# Minibinder design against DjlA

The target was the co-chaperone protein DjlA from Alteromonadales.

Target sequence: MHIWGKILGFLFGFMLSKNLFGALLGLWLGHMFDRGRGFNFNGLAGGKEDEIARQAAFFYTTFSVMGHVAKAKGKVTSHEIMFASAYMDKLGLSSELREQAQDAFREGKSTGFPLKDRLVKFKRLMGNRHDLLLMFLEIQVQVAFSDGELDDAERSVLHTIAKLLGYSAGELDKLLEMIIAGANFHQQQGGRGYHQQGSGNIPASGQQLDNAFKVLGIDKNSEMRVIKKAYKKLMSQHHPDKLMAKGLPPEMMESAKEKTQEIQAAYDLIEKQNK

Starting binder sequence: SEEEEVEVVLEFIKKAVKYFGDDIKAIEILGKILFGSENEELTELFKKIYIAYRDKSVSEEELKELIREFIKLFKEKLGFSPKFVLKPFLPALQ

The predicted pose of the binder on its target:
């Protein structure tokens, strides 16, 4: 259709300016064109129309709630800004998206930030996309724990957030344990050192193995069948392509990739020990 | 700031008018893409602002007041500033 070509031309002009967000829209529309249907935007409009607003909501809510959690930490230093800046650096945000993330963060720090109203609207926009809600909560916990500690004020705000998103206190506590174990697992894996003598057969430390089981959210005495089931569930929940299809902004895909790499490394260690 | 939000919307409208001209159907579809298909009120107000600017049928201050109404409605529906939807497209628009 002529009208769709004009709309795509307007949006493609932006996508050719190096925004990965717009590149995914172009690839989706290109896929429909390759099927010989031409530009039938109306056939995709219901899912795609909501996608831009949903991605903007995920982006804004991620950084504004991050600012709100950082304010609860009670420190008056620049460390609040350093948490957000490190996460933005990891994502490789363009200067424009970085400015937007910083604006959202500052809004979340403001006195009277409407946390409940924001999260109710956020949950409504996410709908039944429980994997996106999980990813959002994991990001909040990861950033809050980035200095190695969660004080009581941060824990209280995170429990409020989890409750508003439909998670029990027990579910959040398990997530906290898994995130903490993941941080310890990476440190132990990086500090293990290389042994040139028969290193392929040296067992992992008991503490490193314990953390690997905690990363998978299972008991260390679990049967291999339970271990494989936990691994497959976690990989499915954090699959970058599935999360992007549900509305994860493309510029935030790195968090999903890192989580799948962590899950894979934990599973590989456990599987190696059982041989 | 509120002034920044108004300027973002205004700049987007100016560039959209330059690109789409009289194609109001395209603006309706664009609004559904950007603001969600279930938020018809946002799309209708966006179209009103578009037409008012294109036709120069209102003063600049009257136009900015319509934009403030749009921003208020957008925040009521979605809970954040429309700049998070619109500003990412501004660098590409000539």
């Amino acid at each position: 259709m002529h009208i769709w070509g004009k709309i795509l031309g307007f949006l493609f002009g932006f996508m050719l300016s190096k925004n990965l967000f717009g590149a995914l829209l172009g690839l989706w529309l290109g896929h429909m064109f390759d099927r010989g249907r031409g530009f039938n935007f109306n056939g995709l409009a219901g899912g795609k129309e909501d996608e831009i607003a949903r991605q903007a909501a995920f982006f804004y809510t991620t950084f504004s709630v991050m600012g709100h959690v950082a304010k609860a930490k009670g420190k008056v230093t620049s460390h609040e800004i350093m948490f957000a800046s490190a996460y933005m650096d990891k994502l490789g945000l363009s200067s424009e998206l970085r400015e937007q993330a910083q604006d959202a963060f500052r809004e979340g720090k403001s006195t009277g930030f409407p946390l409940k109203d924001r999260l109710v609207k956020f949950k409504r926009l996410m709908g039944n996309r429980h994997d996106l809600l999980l990813m959002f909560l994991e990001i909040q916990v990861q950033v809050a724990f980035s200095d190695g500690e969660l004080d009581d004020a941060e824990r209280s705000v995170l429990h409020t957030i989890a409750k508003l998103l439909g998670y029990s206190a027990g579910e959040l506590d398990k997530l906290l344990e898994m995130i903490i174990a993941g941080a310890n697992f990476h440190q132990q894996q990086g500090g293990r050192g290389y042994h040139q003598q028969g290193s392929g057969n040296i067992p992992a430390s008991g503490q490193q193995l314990d953390n690997a089981f905690k990363v998978l959210g299972i008991d260390k005495n679990s049967e291999m069948r339970v271990i494989k089931k936990a691994y497959k569930k976690l990989m499915s929940q954090h699959h970058p392509d599935k999360l992007m299809a549900k509305g994860l902004p493309p510029e935030m895909m790195e968090s999903a990739k890192e989580k799948t790499q962590e899950i894979q490394a934990a599973y590989d260690l456990i599987e190696k020990q059982n041989k | 700031s509120e002034e920044e939000e108004v300027e973002v919307v205004l700049e987007f409208i100016k560039k959209a008018v330059k690109y789409f001209g009289d194609d109001i159907k395209a603006i309706e579809i664009l609004g559904k893409i950007l603001f969600g298909s279930e938020n018809e009120e946002l799309t209708e107000l966006f179209k009103k602002i578009y037409i008012a600017y294109r036709d120069k049928s209102v003063s600049e201050e009257e136009l900015k007041e319509l934009i403030r109404e749009f921003i208020k409605l957008f925040k009521e529906k979605l809970g954040f500033s429309p700049k998070f939807v619109l500003k990412p497209f501004l660098p590409a628009l000539q």

All structures here were predicted, and every change in binding came from a computational assessment of them, with nothing measured.

## 1. F84Y

Binder F84, in helix 5, lay against target Y60, Q100 and A104. With tyrosine there, the design was a better predicted binder and became the template, the design on which further mutations were made.

Y84 kept those contacts, reached target F59 and hydrogen-bonded to the backbone of Q100 and A104, while binder K75 lost its backbone bond to target K121. The hydroxyl probably added polar anchoring without sacrificing the ring's packing.

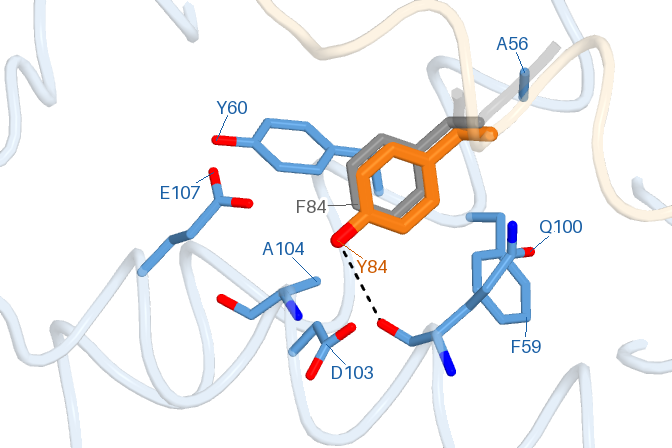
F84Y beside target Y60, Q100 and A104, with the old side chain gray, the new one orange and target residues blue. Only one of the repeated predictions is pictured each time, with dashes for its possible hydrogen bonds; a bond that most other predictions lack is treated as absent in the text.

## 2. Y19F+F20W+D23E+F35R

In binder helix 1, Y19 and F20 covered the target patch around K6 and F10, with Y19 hydrogen-bonding to its backbone. Binder loop residue D23 paired with target K6, and F35 in helix 2 grazed target A53. The variant was predicted to bind far worse and was dropped.

The model could not place it reliably. Losing the tyrosine hydroxyl or introducing bulk or charge may have hurt, but no single mutation could be blamed.

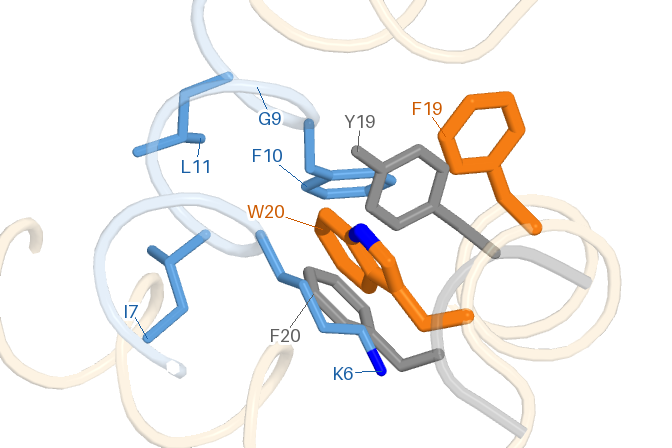
Y19F+F20W laid onto the template's pose, near target K6, I7 and F10.

## 3. Y19K+I29K+K32R

Binder Y19 contacted target K6, G9 and F10. In helix 2, I29 rested on target I3, W4 and I7, and K32 just reached target E49. This combination was more likely to bind, by the model, and became the template.

R32 formed a salt bridge with target E49, while neither new lysine held a consistent contact. The binder shifted: P88 met target L97 and Q100, and helix 1 lost contacts with target K6, F10 and F14. Either the charge pair or the new placement could explain the gain.

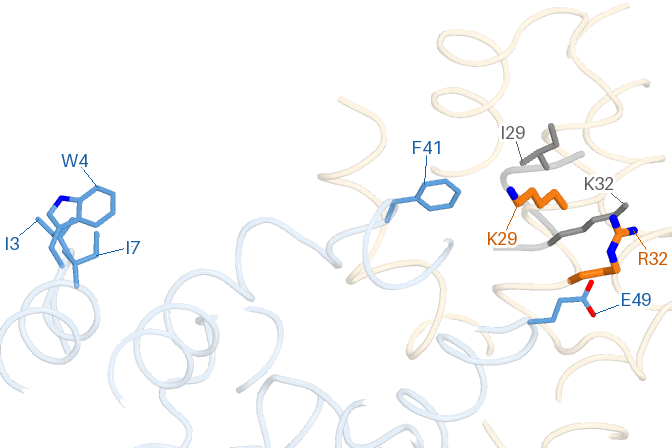
I29K+K32R with target I3, W4, I7 and E49.

## 4. L30I+Y84T+P88L+F89W

Binder L30, in helix 2, touched target F41. In helix 5, Y84 sat among target Y60, Q100 and A104 and now hydrogen-bonded to E107; binder P88 met target L97 and Q100, and binder F89 had no regular partner. Together the mutations were predicted to be highly damaging, so the template stayed.

No dependable binding arrangement emerged. Removal of the ring at position 84 was one plausible cause among four simultaneous changes.

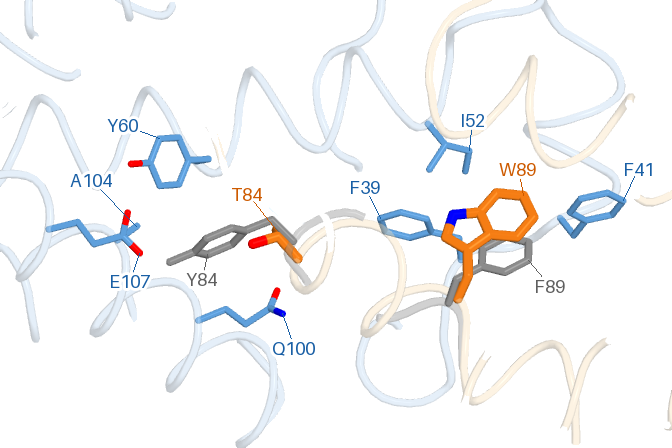
Y84T+F89W laid onto the template's pose, near target F41, Y60, Q100 and E107.

## 5. I33Y+E38R+K83H

Binder I33, in helix 2, nestled against target F41 and I52, and loop residue E38 lay near the similarly charged target D50. In helix 5, K83 formed a salt bridge with target D103 and a backbone hydrogen bond to Q100. The result was a poorer predicted binder and was not kept.

Y33 contacted target W28, K48 and E49 instead, binder R38 found no lasting partner, and H83 retained target Q100 but lost D103. The lost hydrophobic contacts and salt bridge may have outweighed any relief of repulsion.

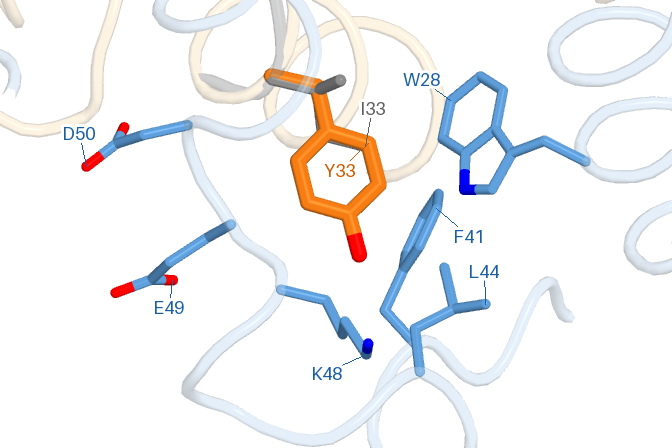
I33Y near target W28, K48 and E49, with the template laid onto the new pose.

## 6. L30K+G36S+S37N+K83H

Binder L30 leaned on target F41, and K83 paired with target D103. In the loop after helix 2, G36 skimmed target D50 and A53, while S37 touched target E49 and hydrogen-bonded to D50. By the model, this variant was far less likely to bind, and it was discarded.

K30 lost target F41, H83 merely touched target Q100, and binder P88 left target L97. S36 stayed marginal, although N37 hydrogen-bonded to target E49 and D50. Placing a charge at a hydrophobic contact and losing the salt bridge were plausible costs.

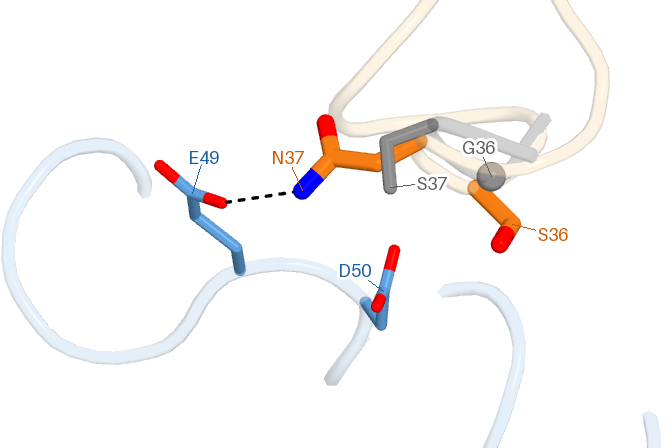
G36S+S37N beside target E49 and D50, with the template laid onto the new pose.

## 7. F35I+Y84N+P91Y

Binder F35 brushed target A53, and Y84 engaged target Y60, Q100, A104 and E107. P91, in binder helix 5, made no persistent contact. The variant was a much poorer predicted binder, leaving the template unchanged.

Its position on the target was uncertain. As in round 4, a small polar residue had replaced Y84, which suggested a need for the ring without isolating it.

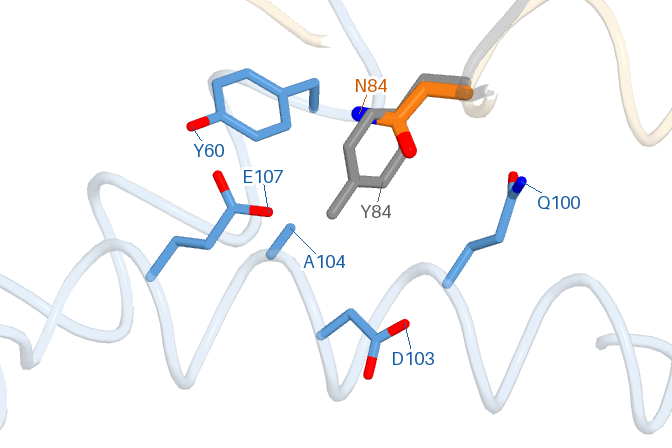
Y84N laid onto the template's pose, among target Y60, Q100, A104 and E107.

## 8. E76H+G79I+K83S+P91H

Binder E76, in helix 4, lightly touched target K121, and loop residue G79 grazed target Y60, R118 and K121. Binder K83 bonded to target Q100 and D103, while P91 had no steady partner. Predicted binding was far worse, and the mutations were dropped.

H76 and I79 made backbone hydrogen bonds to target K121 and R118, respectively, and I79 added packing. However, S83 and H91 made no lasting contact, the binder shifted, and Y84 lost target A104 and E107. Bulk in place of glycine may have pushed the tyrosine out of position.

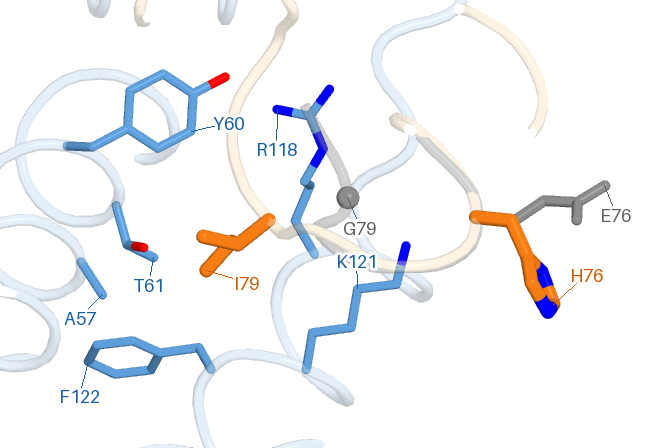
E76H+G79I near target Y60, R118 and K121, with the template laid onto the new pose.

## 9. Y84Q

Binder Y84 lay against target Y60, Q100 and A104, hydrogen-bonding to E107 and the A104 backbone. Glutamine was predicted to be severely damaging, so tyrosine stayed.

No reliable complex was found, and here one mutation was responsible. Glutamine can hydrogen-bond but lacks a broad, rigid face. Since phenylalanine had also supported an interface, aromatic packing was probably the main requirement.

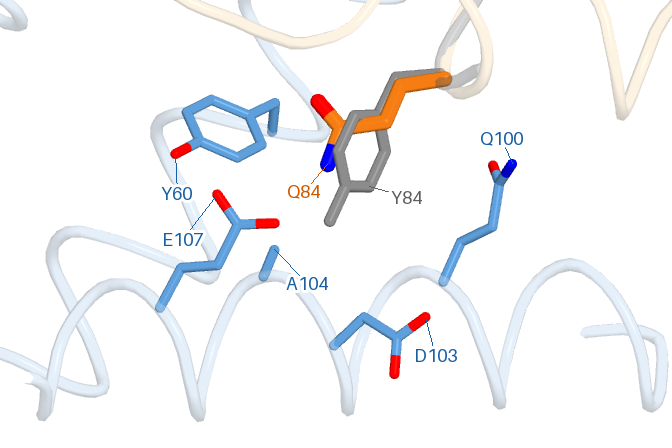
Y84Q laid onto the template's pose, beside target Y60, Q100, A104 and E107.

## 10. E44K+F74V+V85I+F89L

Binder V85, in helix 5, touched target A56. Binder E44, F74 and F89, in helices 3, 4 and 5, had no consistent target contacts. This design was predicted to bind far better and became the template.

I85 kept target A56 and L89 reached target F41, while binder K44 and V74 still lacked regular partners. The binder shifted, bringing its F12 and K19 onto target F41, with K19 also hydrogen-bonding to target N42. The reshaped hydrophobic surface may have fitted better around F41, though the credit belonged to the set as a whole.

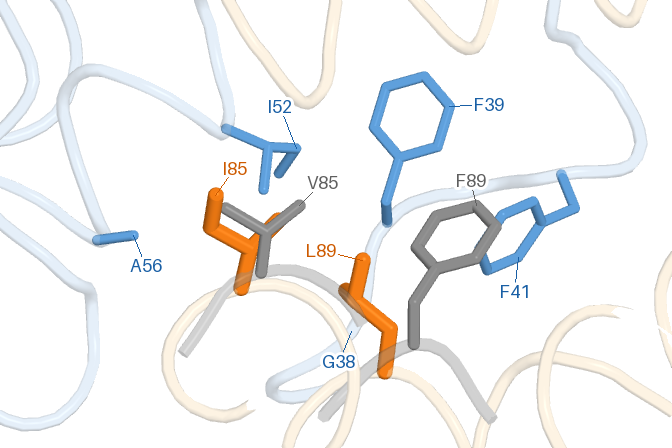
V85I+F89L with target F39, F41, I52 and A56.

## 11. I85F

Binder I85 sat against target A56. Phenylalanine made the design much less likely to bind, by the model, and isoleucine was retained.

The variant had no trustworthy placement. Valine and isoleucine had both fitted here, so the space was probably too tight for an aromatic ring.

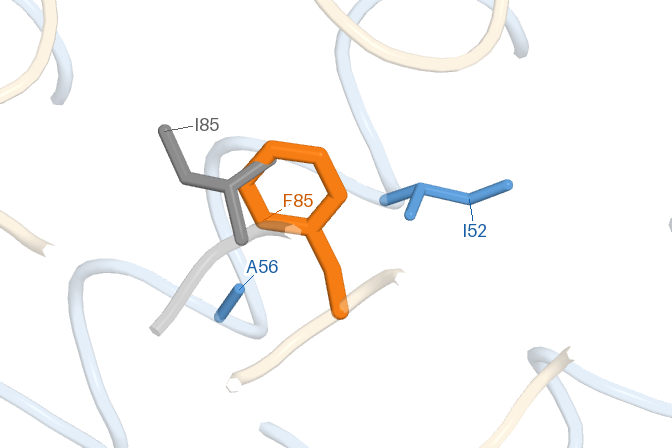
I85F beside target I52 and A56.

## 12. L78M

Binder L78, in helix 4, hydrogen-bonded through its backbone to target R118. Methionine was predicted to be tolerated, with essentially no change, and the template kept leucine.

M78 preserved the bond and added contact with target A53. Elsewhere, binder K19 and F20 lost packing against target N42 and L44, respectively, and binder E4 no longer lay near target E99. These changes may have balanced out, and a backbone bond depends little on the side chain.

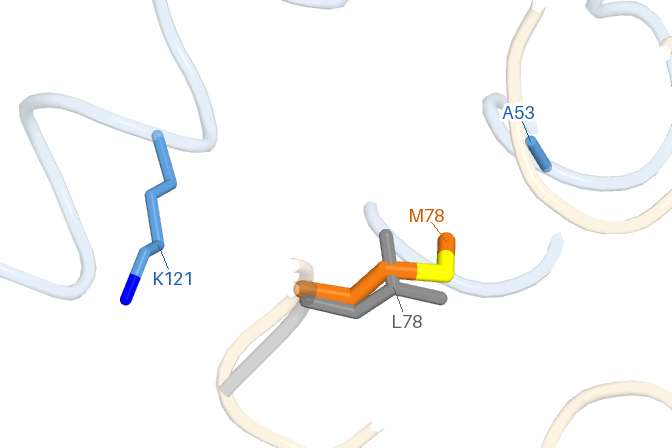
L78M with target A53 and K121.

## 13. K29W+L30I+E38D

Binder K29 now hydrogen-bonded to the backbone of target L44, A45 and G47. Binder L30 contacted target F41 and L44, and E38 just reached target R124. The combination gave a far poorer predicted binder and was set aside.

The binder shifted, with W29 meeting target L29, M32 and F41, I30 disengaged, and D38 near the negative target D50. Binder G79 gained a backbone bond to target R118, but binder F12 and K19 left target F41. Tryptophan probably could not replace the lysine's bonds and may have displaced its neighbors.

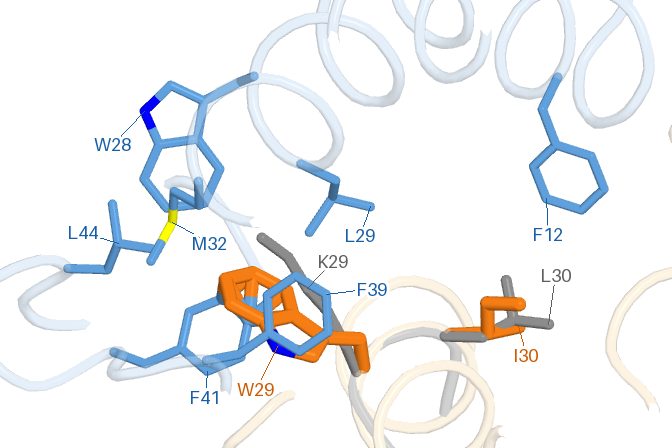
K29W+L30I near target L29, M32, F41 and L44, with the template laid onto the new pose.

## 14. K19Y+Y84E+P88F

Binder K19 contacted target F41 and N42, Y84 occupied its site by target Y60 and E107, and P88 rested on target L97 and Q100. These mutations were predicted to be strongly damaging and were not adopted.

Without a credible complex, contacts could not explain the result. Glutamate removed the ring and might have repelled target E107, though the other mutations could have contributed.

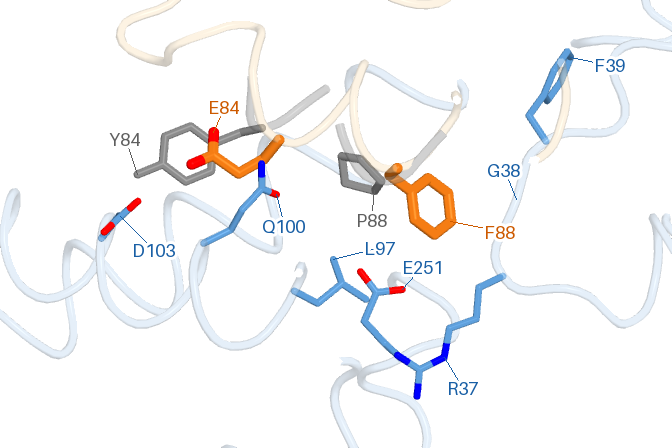
Y84E+P88F laid onto the template's pose, near target L97, Q100 and D103.

## The final design and what DjlA wants

The best design came from round 10. It carried Y19K+I29K+K32R+E44K+F74V+F84Y+V85I+F89L, had a confidently modelled interface and was predicted to bind far better than the start.

Final sequence: SEEEEVEVVLEFIKKAVKKFGDDIKAIEKLGRILFGSENEELTKLFKKIYIAYRDKSVSEEELKELIREFIKLVKEKLGFSPKYILKPLLPALQ

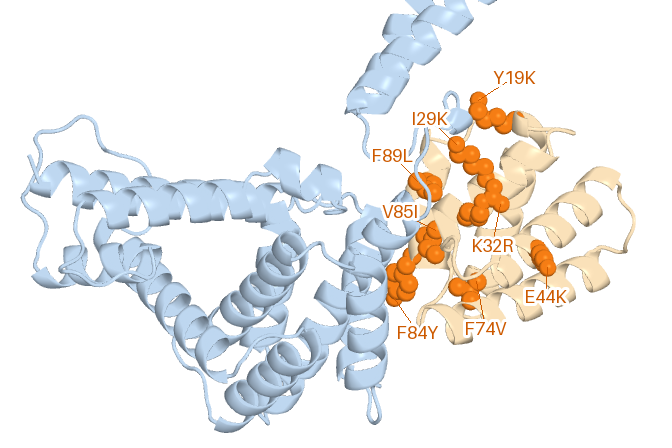
The final complex, with the target pale blue, the binder pale orange and side chains that differ from the start as orange spheres.

The predictions most clearly favored an aromatic residue at binder position 84, preferably tyrosine, lying against target Y60, Q100 and A104 and hydrogen-bonding to E107. Beside it, position 85 suited a branched aliphatic side chain facing target A56.

Other preferences rested on combined mutations and modelled contacts. Hydrophobic binder residues F12, F20, L30 and L89 surrounded target F41, I33 and L34 covered target I52, and F80 met target Y60. Long basic side chains supplied polar links: binder R32 to target E49, K83 to target D103, K19 to target N42, and K29 to the target backbone around A45.

The predictions argued most directly against a nonaromatic polar residue at binder position 84 or a bulky ring at 85. More tentatively, they favored leaving K29, L30, I33 and K83 intact and avoiding bulk at G79.